Client: The target is sarcosine oxidase subunit gamma from Rhodobacterales.

Target sequence: MTLTARPALSGLPKRHGAMTLDLVAPGPLTTIAPYAGKVEAVSQTLEKAHGLVLPATGTLTTSRSTSLQWFGRDMWLLSGVTPGAGLSAHAALTDQSDGWAVFDLTGPDGAAVMARLTPVDLRLSACPVGTAIRTEAEHMMVAITRTAPDNLRIIGFRSMAKSLAHAIETAMERVAAG

Starting minibinder sequence: GPREELIQALKKLTMKLNGLMEILIYYIAENPGHKNTEEAKKMHKQVRKLEKEAHDITIELEDQ

The two are predicted to dock like this:
């Protein structure tokens, strides 16, 4: 029997029409803030340790279960792996594994669902695969990545996971109805 | 009631603590090797612990 660590929310996955909302177990989450003048050193160290370079602003890169996404001004989020030992010489690192809840919103209508909650255009034409965004959804701060044509990954504060999931589910219901 | 009020207060606290952690991270990243940076690292660790506790309590209260 495999036990999941204390989840931020139970009662998922939920499906409405062609859309599914599910909770993700992303593994370790670390924010990376390079020291002044060290962005390239951080990128090279990440490449050696994890096979990923720092992505450009507003973008995400993925290798297997590991991802690296732009996460704000001069800040990136490493998901799925504990950072390699040499990275701390070049960047301030913060373990955020207990601070966030991660969701996958899967299906053809993700942009229509999220249009009710966020000011950002999430249609595939404006938000191609590999796009990373920081915004608000129903006044809750979120990070959103387009991980596949039919998937938006949404990261919010763990303590607001229930509220965030409820807002998204309500929007899913409305889109399914009509 | 008092339970719902506590939940909302903890959510607001979590938002403030997360904002402070972000500011501390930027300060640390811009000031490597400074004495004040070592104190900022200590504060960041303490704030992160409190933020985690606030998250955990919020979830437990909501699951009741």
């Amino acid at each position: 029997m495999t036990l999941t660590a204390r989840p931020a929310l139970s009662g998922l996955p939920k499906r409405h029409g062609a859309m599914t909302l599910d909770l993700v177990a992303p593994g370790p989450l670390t924010t990376i803030a390079p020291y002044a003048g060290k962005v390239e050193a951080v990128s090279q160290t990440l490449e050696k340790a994890h096979g990923l370079v720092l992505p450009a602003t507003g973008t995400l890169t993925t290798s297997r279960s590991t991802s690296l996404q732009w996460f704000g001004r001069d800040m990136w989020l490493l998901s799925g792996v504990t950072p390699g030992a040499g990275l701390s010489a070049h960047a301030a690192l913060t373990d955020q594994s207990d601070g966030w809840a991660v969701f996958d919103l899967t299906g053809p209508d993700g942009a229509a669902v999220m249009a009710r909650l966020t000011p950002v255009d999430l249609r595939l034409s404006a938000c191609p695969v590999g796009t990373a965004i920081r915004t608000e959804a129903e006044h809750m701060m979120v990070a959103i990545t387009r991980t596949a044509p039919d998937n938006l990954r949404i990261i919010g504060f763990r303590s607001m996971a229930k509220s965030l999931a409820h807002a998204i589910e309500t929007a899913m219901e409305r889109v399914a109805a009509g | 009631g008092p339970r719902e009020e506590l939940i909302q207060a903890l959510k607001k606290l979590t938002m403030k603590l997360n904002g402070l952690m972000e500011i501390l991270i930027y300060y640390i990243a811009e000031n490597p090797g400074h004495k004040n940076t070592e104190e900022a690292k200590k504060m960041h660790k303490q704030v992160r612990k409190l933020e985690k506790e606030a998250h955990d309590i919020t979830i437990e209260l909501e699951d009741q």

Consultant: All the structures and binding outcomes here are predictions from modeled complexes, not measurements.

Client: Does the binder mutant with K11Q and M15F represent an improvement in binding?

Consultant: No, it is a predicted regression, so the starting design remains the running best. On the binder's first helix, K11 lies against target M160 and hydrogen-bonds to target S163, while M15 touches target F157 and M160. Glutamine shortens one side chain and phenylalanine stiffens the other, which may spoil that fit. The mutant has no reliable pose, however, and neither substitution can be singled out.

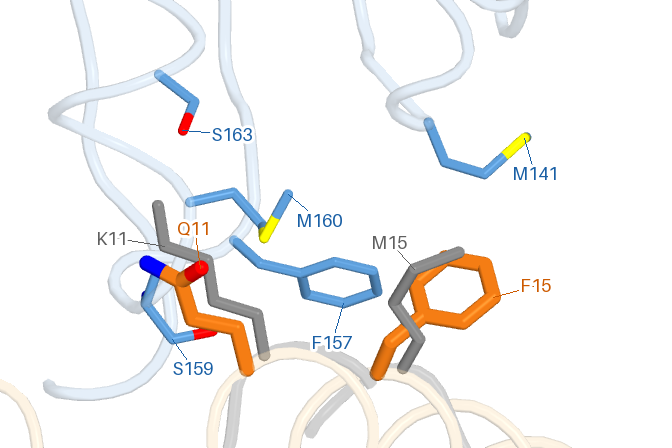
K11Q and M15F near target F157, M160 and S163, with old side chains gray, new ones orange and target residues blue. These views use one predicted model apiece and draw its polar contacts as dashes; the description keeps to bonds found in a majority of the models.

Client: After Y26R and I28L, does the binder bind more or less avidly?

Consultant: Apparently neither; predicted binding is about the same, and the pair is not kept. On the first helix, R26 preserves the tyrosine's hydrogen bond to the backbone of target R73 and its contacts with R73 and M75, though it brings like charges together. Either residue at binder position 28 only grazes target Y35 and A92. New contacts from binder T14 and M21 bring no net gain.

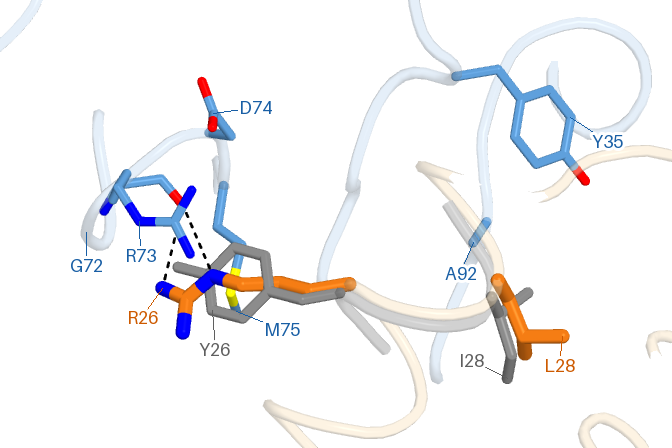
Y26R and I28L beside target Y35, R73, M75 and A92.

Client: What is your verdict on R48K with D63N: a help, a hindrance, or neither?

Consultant: A large predicted hindrance, so the running best stands. On the second helix, R48 hydrogen-bonds to the backbone of target D95, and D63 forms a salt bridge with target K162. Lysine keeps the positive charge, while asparagine removes the negative one. The mutant cannot be placed with confidence, leaving the cause unresolved.

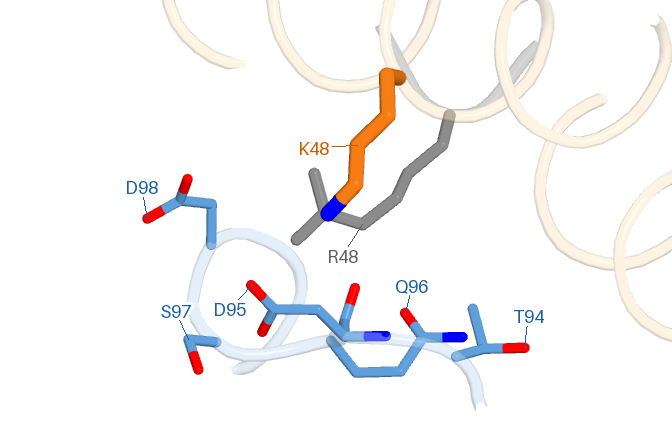
R48K laid onto the earlier design's pose, near target T94, D95 and Q96.

Client: Is M15L on its own an improvement?

Consultant: No; predicted binding is neither better nor worse, and methionine stays. Leucine touches the same target residues, F157 and M160, suggesting that either hydrophobic side chain serves. Binder H55 loses its hydrogen bond to the backbone of target S159 at no evident cost.

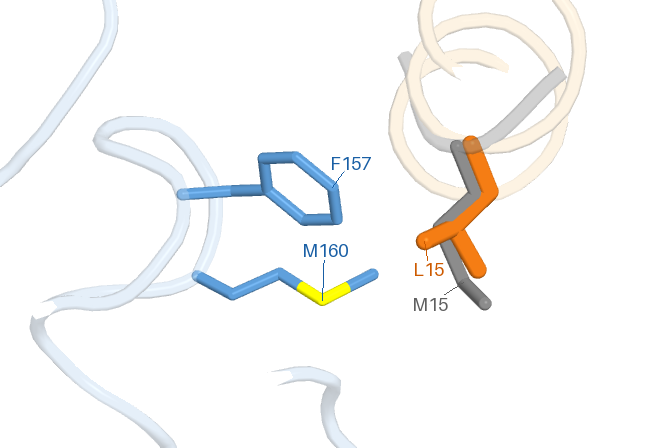
M15L next to target F157 and M160.

Client: With M21E, is binding more or less avid?

Consultant: Far more avid, the prediction suggests, and this becomes the running best. M21, on the first helix, has no steady target contact, whereas glutamate hydrogen-bonds to target Q96. A carboxylate is a good partner for a glutamine amide, which plausibly explains the gain. Other contacts rearrange: binder T14 now meets target F157 and binder E22 meets target M75, while binder I25 and Y26 lose some of theirs.

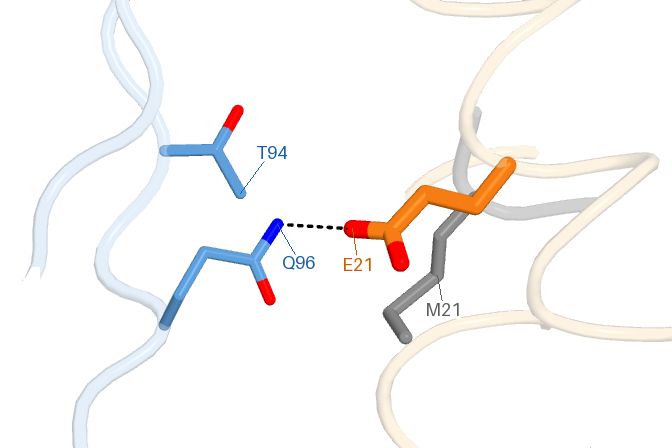
M21E beside target T94 and Q96.

Client: Is T14K a help, a hindrance, or neither?

Consultant: A severe hindrance in the prediction, so threonine stays. In the running best, T14 on the first helix rests against target F157. A long, charged lysine may fit poorly beside that aromatic ring, though no dependable pose emerges to confirm this.

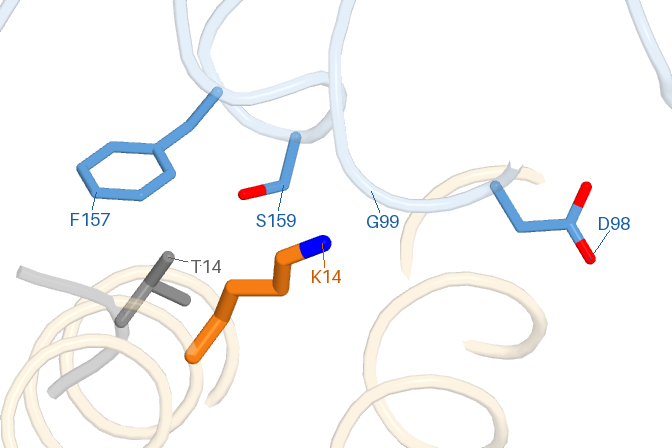
T14K near target D98, G99, F157 and S159.

Client: Do K52I and T58H together improve binding?

Consultant: No, they give a large predicted regression and are dropped. On the second helix, K52 only brushes target D98 and R158, while T58 sits against target S159. Histidine might crowd that serine, or the branched isoleucine might suit the helix less well. With the mutant's placement uncertain, both remain conjectures.

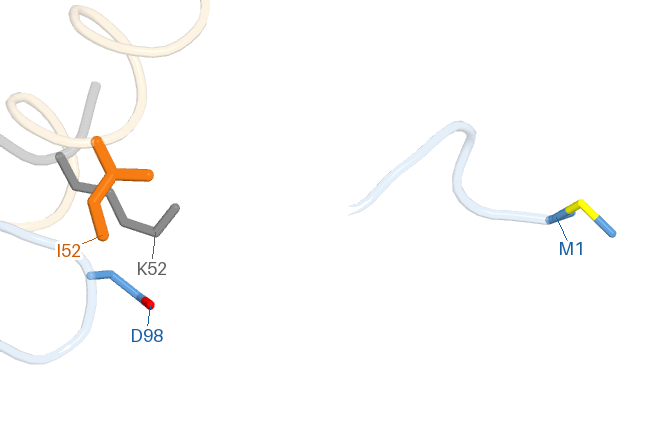
K52I with target M1 and D98.

Client: After D56N and I59L, does the binder hold on more or less avidly?

Consultant: Less avidly, by the prediction, so neither is kept. On the second helix, D56 has a salt bridge with target R158, which asparagine reduces to a hydrogen bond. Binder I59 touches target R158 and S159, but leucine reaches only S159. Both substitutions loosen the modeled hold on the same arginine, a likely cause of the decline.

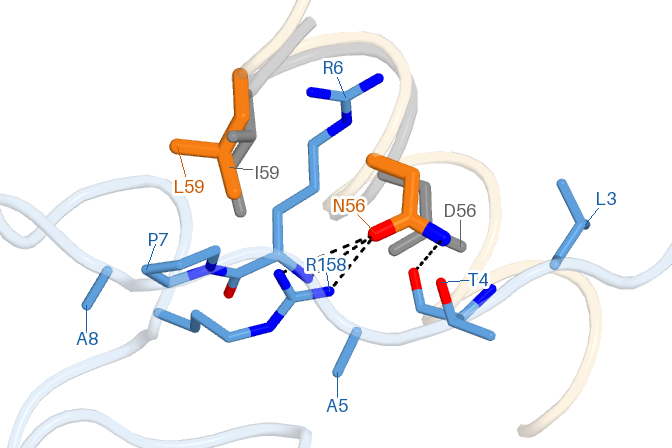
D56N and I59L near target R6, P7 and R158.

Client: How would you judge D63Y: help, hindrance, or neither?

Consultant: Neither, really, as modeled, and aspartate stays. Near the end of the second helix, the salt bridge with target K162 gives way to tyrosine contacts with target P7 and K162 and a hydrogen bond to the backbone of target A8. The exchange may be even, or this position may matter little.

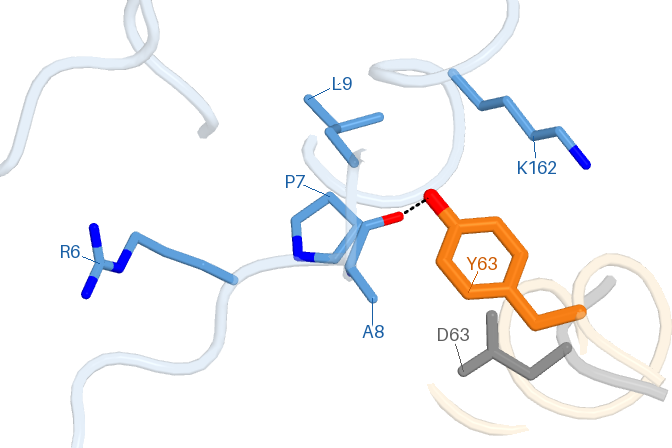
D63Y beside target P7, A8 and K162.

Client: Does the mutant with A29L and E62P represent an improvement?

Consultant: No, it is a large predicted regression, and both are discarded. A29, on the first helix, nestles against target A33 and Y35, close enough for a backbone-to-backbone hydrogen bond with target A36. Leucine may be too bulky for that approach. Binder E62 only skims target S159 and K162, but proline could distort the end of the second helix. Without a trustworthy pose, either or both could be responsible.

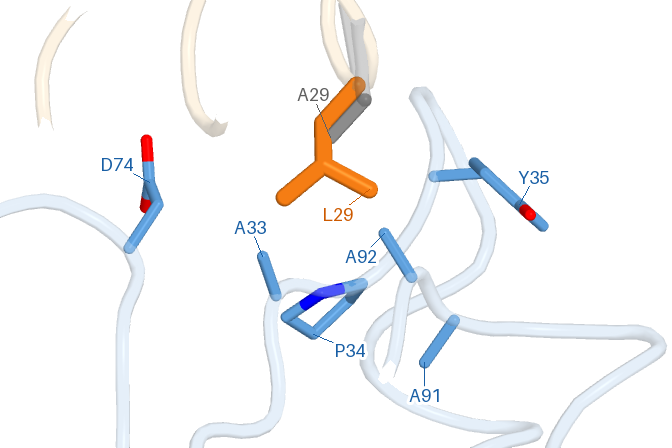
A29L laid onto the earlier design's pose, near target A33, P34 and Y35.

Client: After E60Q and D63E, does the binder bind more or less avidly?

Consultant: Apparently neither; computed binding looks unchanged, so the running best stands. Position 60 on the second helix has no steady target contact with either side chain. Binder E63 keeps the negative charge but loses the salt bridge with target K162, which suggests that this bridge is dispensable here.

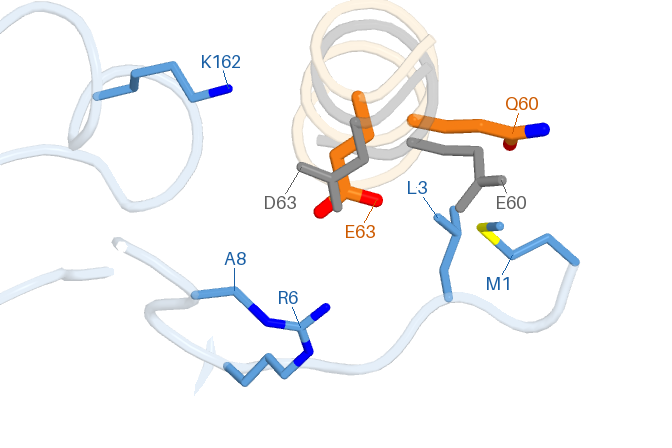
E60Q and D63E near target R6, A8 and K162.

Client: Could you give me your verdict on I23E with R48K: a help, a hindrance, or neither?

Consultant: A predicted help, and both substitutions join the running best. On the first helix, neither I23 nor E23 makes lasting contact with the target. Binder K48 retains the arginine's contact with target T94 and its hydrogen bond to the backbone of D95, and adds a hydrogen bond to target Q96. Binder I25 and Y26 also recover their earlier contacts, while E22 leaves target M75.

The extra bond may contribute, as may a more polar residue away from the interface, but the credit belongs to the pair. R48K fares badly alongside D63N in the starting design, so lysine is no guarantee in itself.

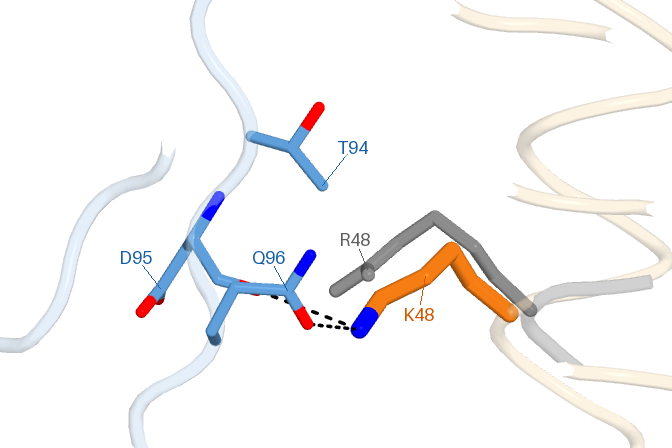
R48K beside target T94, D95 and Q96.

Client: Do M15Q and N18W improve binding to the target?

Consultant: Yes, they bring a large predicted improvement, making this the running best. N18, on the first helix, touches only target F157. Tryptophan spreads across target F71, M75, Q96, W100, M141 and F157, a mostly aromatic and sulfur-containing surface well suited to a broad indole ring. Binder Q15 keeps the methionine's contact with target M160, adds M141 and F157, and hydrogen-bonds to the backbone of M141. Filling a hydrophobic patch with a polar anchor beside it probably explains the gain, though the two shares cannot be separated.

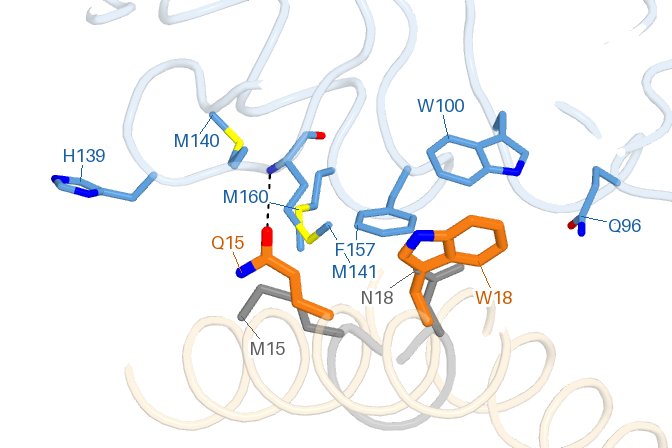
M15Q and N18W among target Q96, W100, M141, F157 and M160.

Client: With I25M and H44R, is the target bound more or less avidly?

Consultant: Less avidly, it seems from the prediction, so the pair is set aside. On the first helix, I25 touches target M75, and methionine extends that to T31, A92, L93 and T94. On the second, H44 rests on target T94, while arginine finds no steady partner. The binder shifts: its K11 trades target S163 for E138, and its Q15 loses the hydrogen bond to target M141. The longer side chains may displace the binder, so that extra contacts in one place cost useful ones elsewhere.

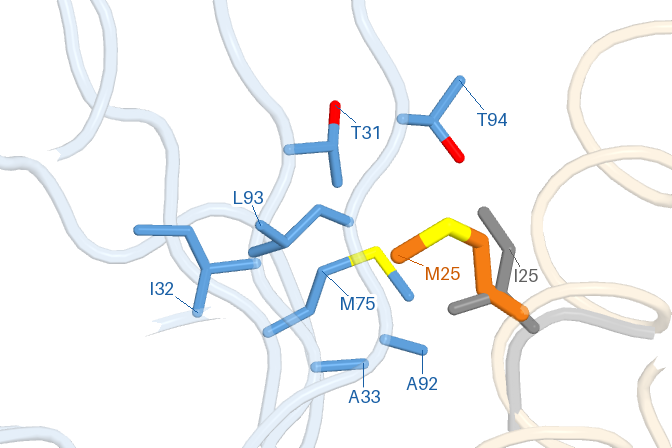
I25M near target T31, M75, A92, L93 and T94.

Client: Are E21L and H55Q a help, a hindrance, or neither?

Consultant: A major hindrance, as modeled, and neither is carried forward. Binder L21 lies against target Q96 and W100 but cannot make the glutamate's hydrogen bond to Q96. On the second helix, H55 touches target F157, R158 and S159 and hydrogen-bonds to S159; glutamine merely touches that serine. The binder also moves, and its K11 lets go of target M160 and S163. This fits the earlier advantage of glutamate over methionine at position 21, although losing the histidine could matter as much.

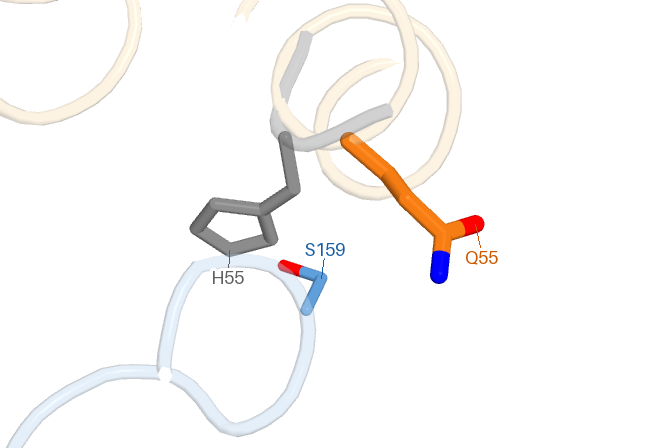
H55Q beside target S159, with the old binder laid onto the new pose.

Client: Is the mutant with Q15M and W18F an improvement?

Consultant: No, it is a steep predicted regression, so glutamine and tryptophan stay. Binder M15 touches only target M141, without the backbone hydrogen bond. Binder F18 keeps target W100 and F157 and picks up R134, but no longer reaches F71, M75, Q96 or M141. The pose changes, and the hydrogen bonds from binder K11 and E21 disappear. A smaller ring may be unable to span the patch, though again positions 15 and 18 change together.

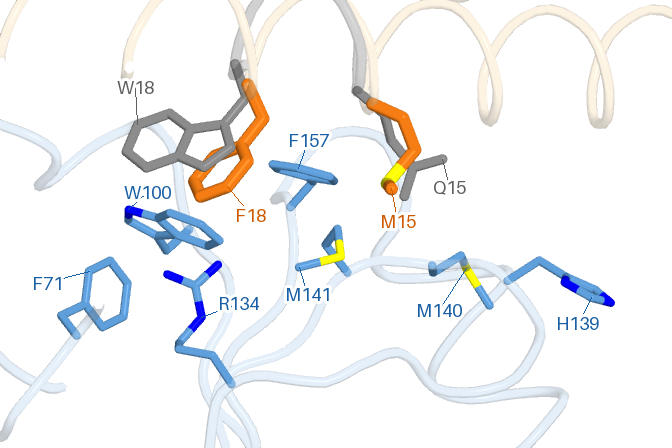
Q15M and W18F near target F71, W100, R134, M141 and F157.

Client: After E22L, does the binder bind more or less avidly?

Consultant: Far less avidly in the prediction, and glutamate remains. Both side chains at this first-helix position touch target M75, so the local contact does not explain the drop. The binder does settle differently, with its K11 losing the hydrogen bond to target S163 and its Q15 losing the one to M141. Perhaps the glutamate helps orient the helix, or leucine encourages a competing placement.

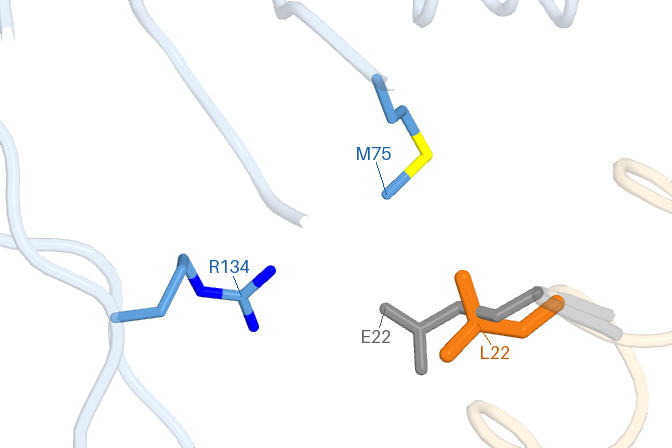
E22L beside target M75 and R134.

Client: What is your verdict on Y26E with K52H: help, hindrance, or neither?

Consultant: A large predicted hindrance, leaving the running best as it is. Binder Y26 lies against target R73, while binder K52 barely reaches target R158. Glutamate might seem a natural partner for R73, but it removes the aromatic surface and could be repelled by neighboring target D74. Position 52 also changes in an earlier poor mutant, so it may matter more than its light contact implies. No convincing pose is available to decide.

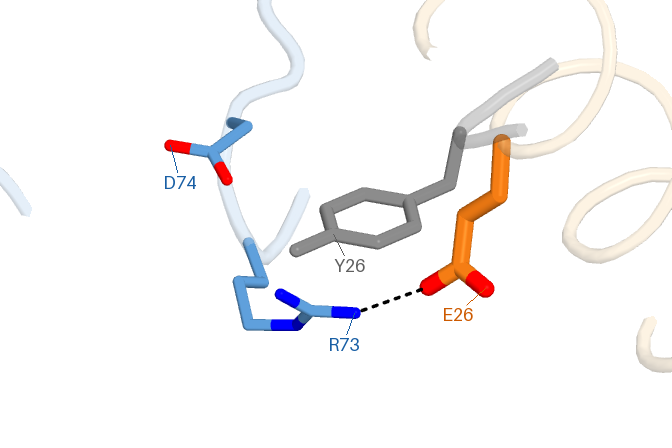
Y26E next to target R73 and D74.

Client: Which design ranks best overall?

Consultant: The one carrying M15Q, N18W, M21E, I23E and R48K. It is predicted to bind far better than the start, and its interface is modeled with confidence.

Final sequence: GPREELIQALKKLTQKLWGLEEELIYYIAENPGHKNTEEAKKMHKQVKKLEKEAHDITIELEDQ

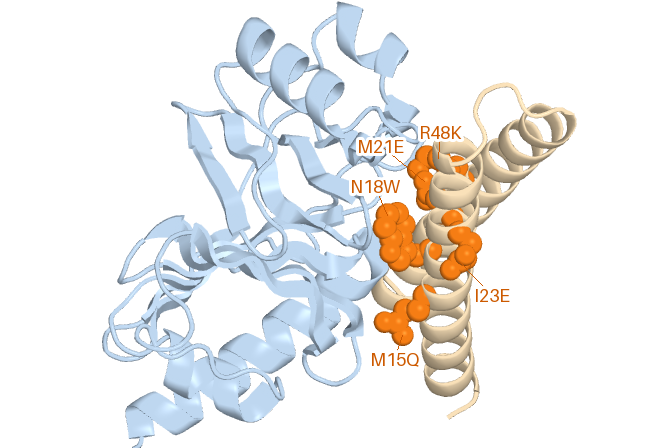
The whole final complex, with the target pale blue, the binder pale orange and the side chains that differ from the start as orange spheres.

Client: What does this target want from a binder?

Consultant: The predictions favor a large aromatic side chain surrounded by well-placed polar ones. On the binder's first helix, that means tryptophan at 18, covering the target patch around W100, M141 and F157, together with glutamine at 15, bonded to the backbone of target M141. Glutamate at 21, facing target Q96, gives the clearest gain from a single substitution. Threonine at 14 and glutamate at 22 are worth preserving, since lysine and leucine, respectively, are heavily penalized there.

The other preferences rest on paired substitutions and are less certain. The predictions favor binder K11 beside target M160 and S163, a small alanine at 29, and lysine at 48 near target D95 and Q96, accompanied by glutamate at 23. Binder H55, D56, T58 and I59 supply a polar ring, a negative charge and close packing around target R158 and S159. Binder position 63 accepts tyrosine or glutamate, 60 accepts glutamine, and 26 accepts arginine in the starting design.

They argue against bulk at close approaches, proline in a helix, an acid at binder position 26, and swapping hydrogen-bonding side chains for hydrophobic ones. Added contacts alone are a poor guide: the mutants that shift the binder away from the bond between its K11 and target S163 are all predicted to bind worse.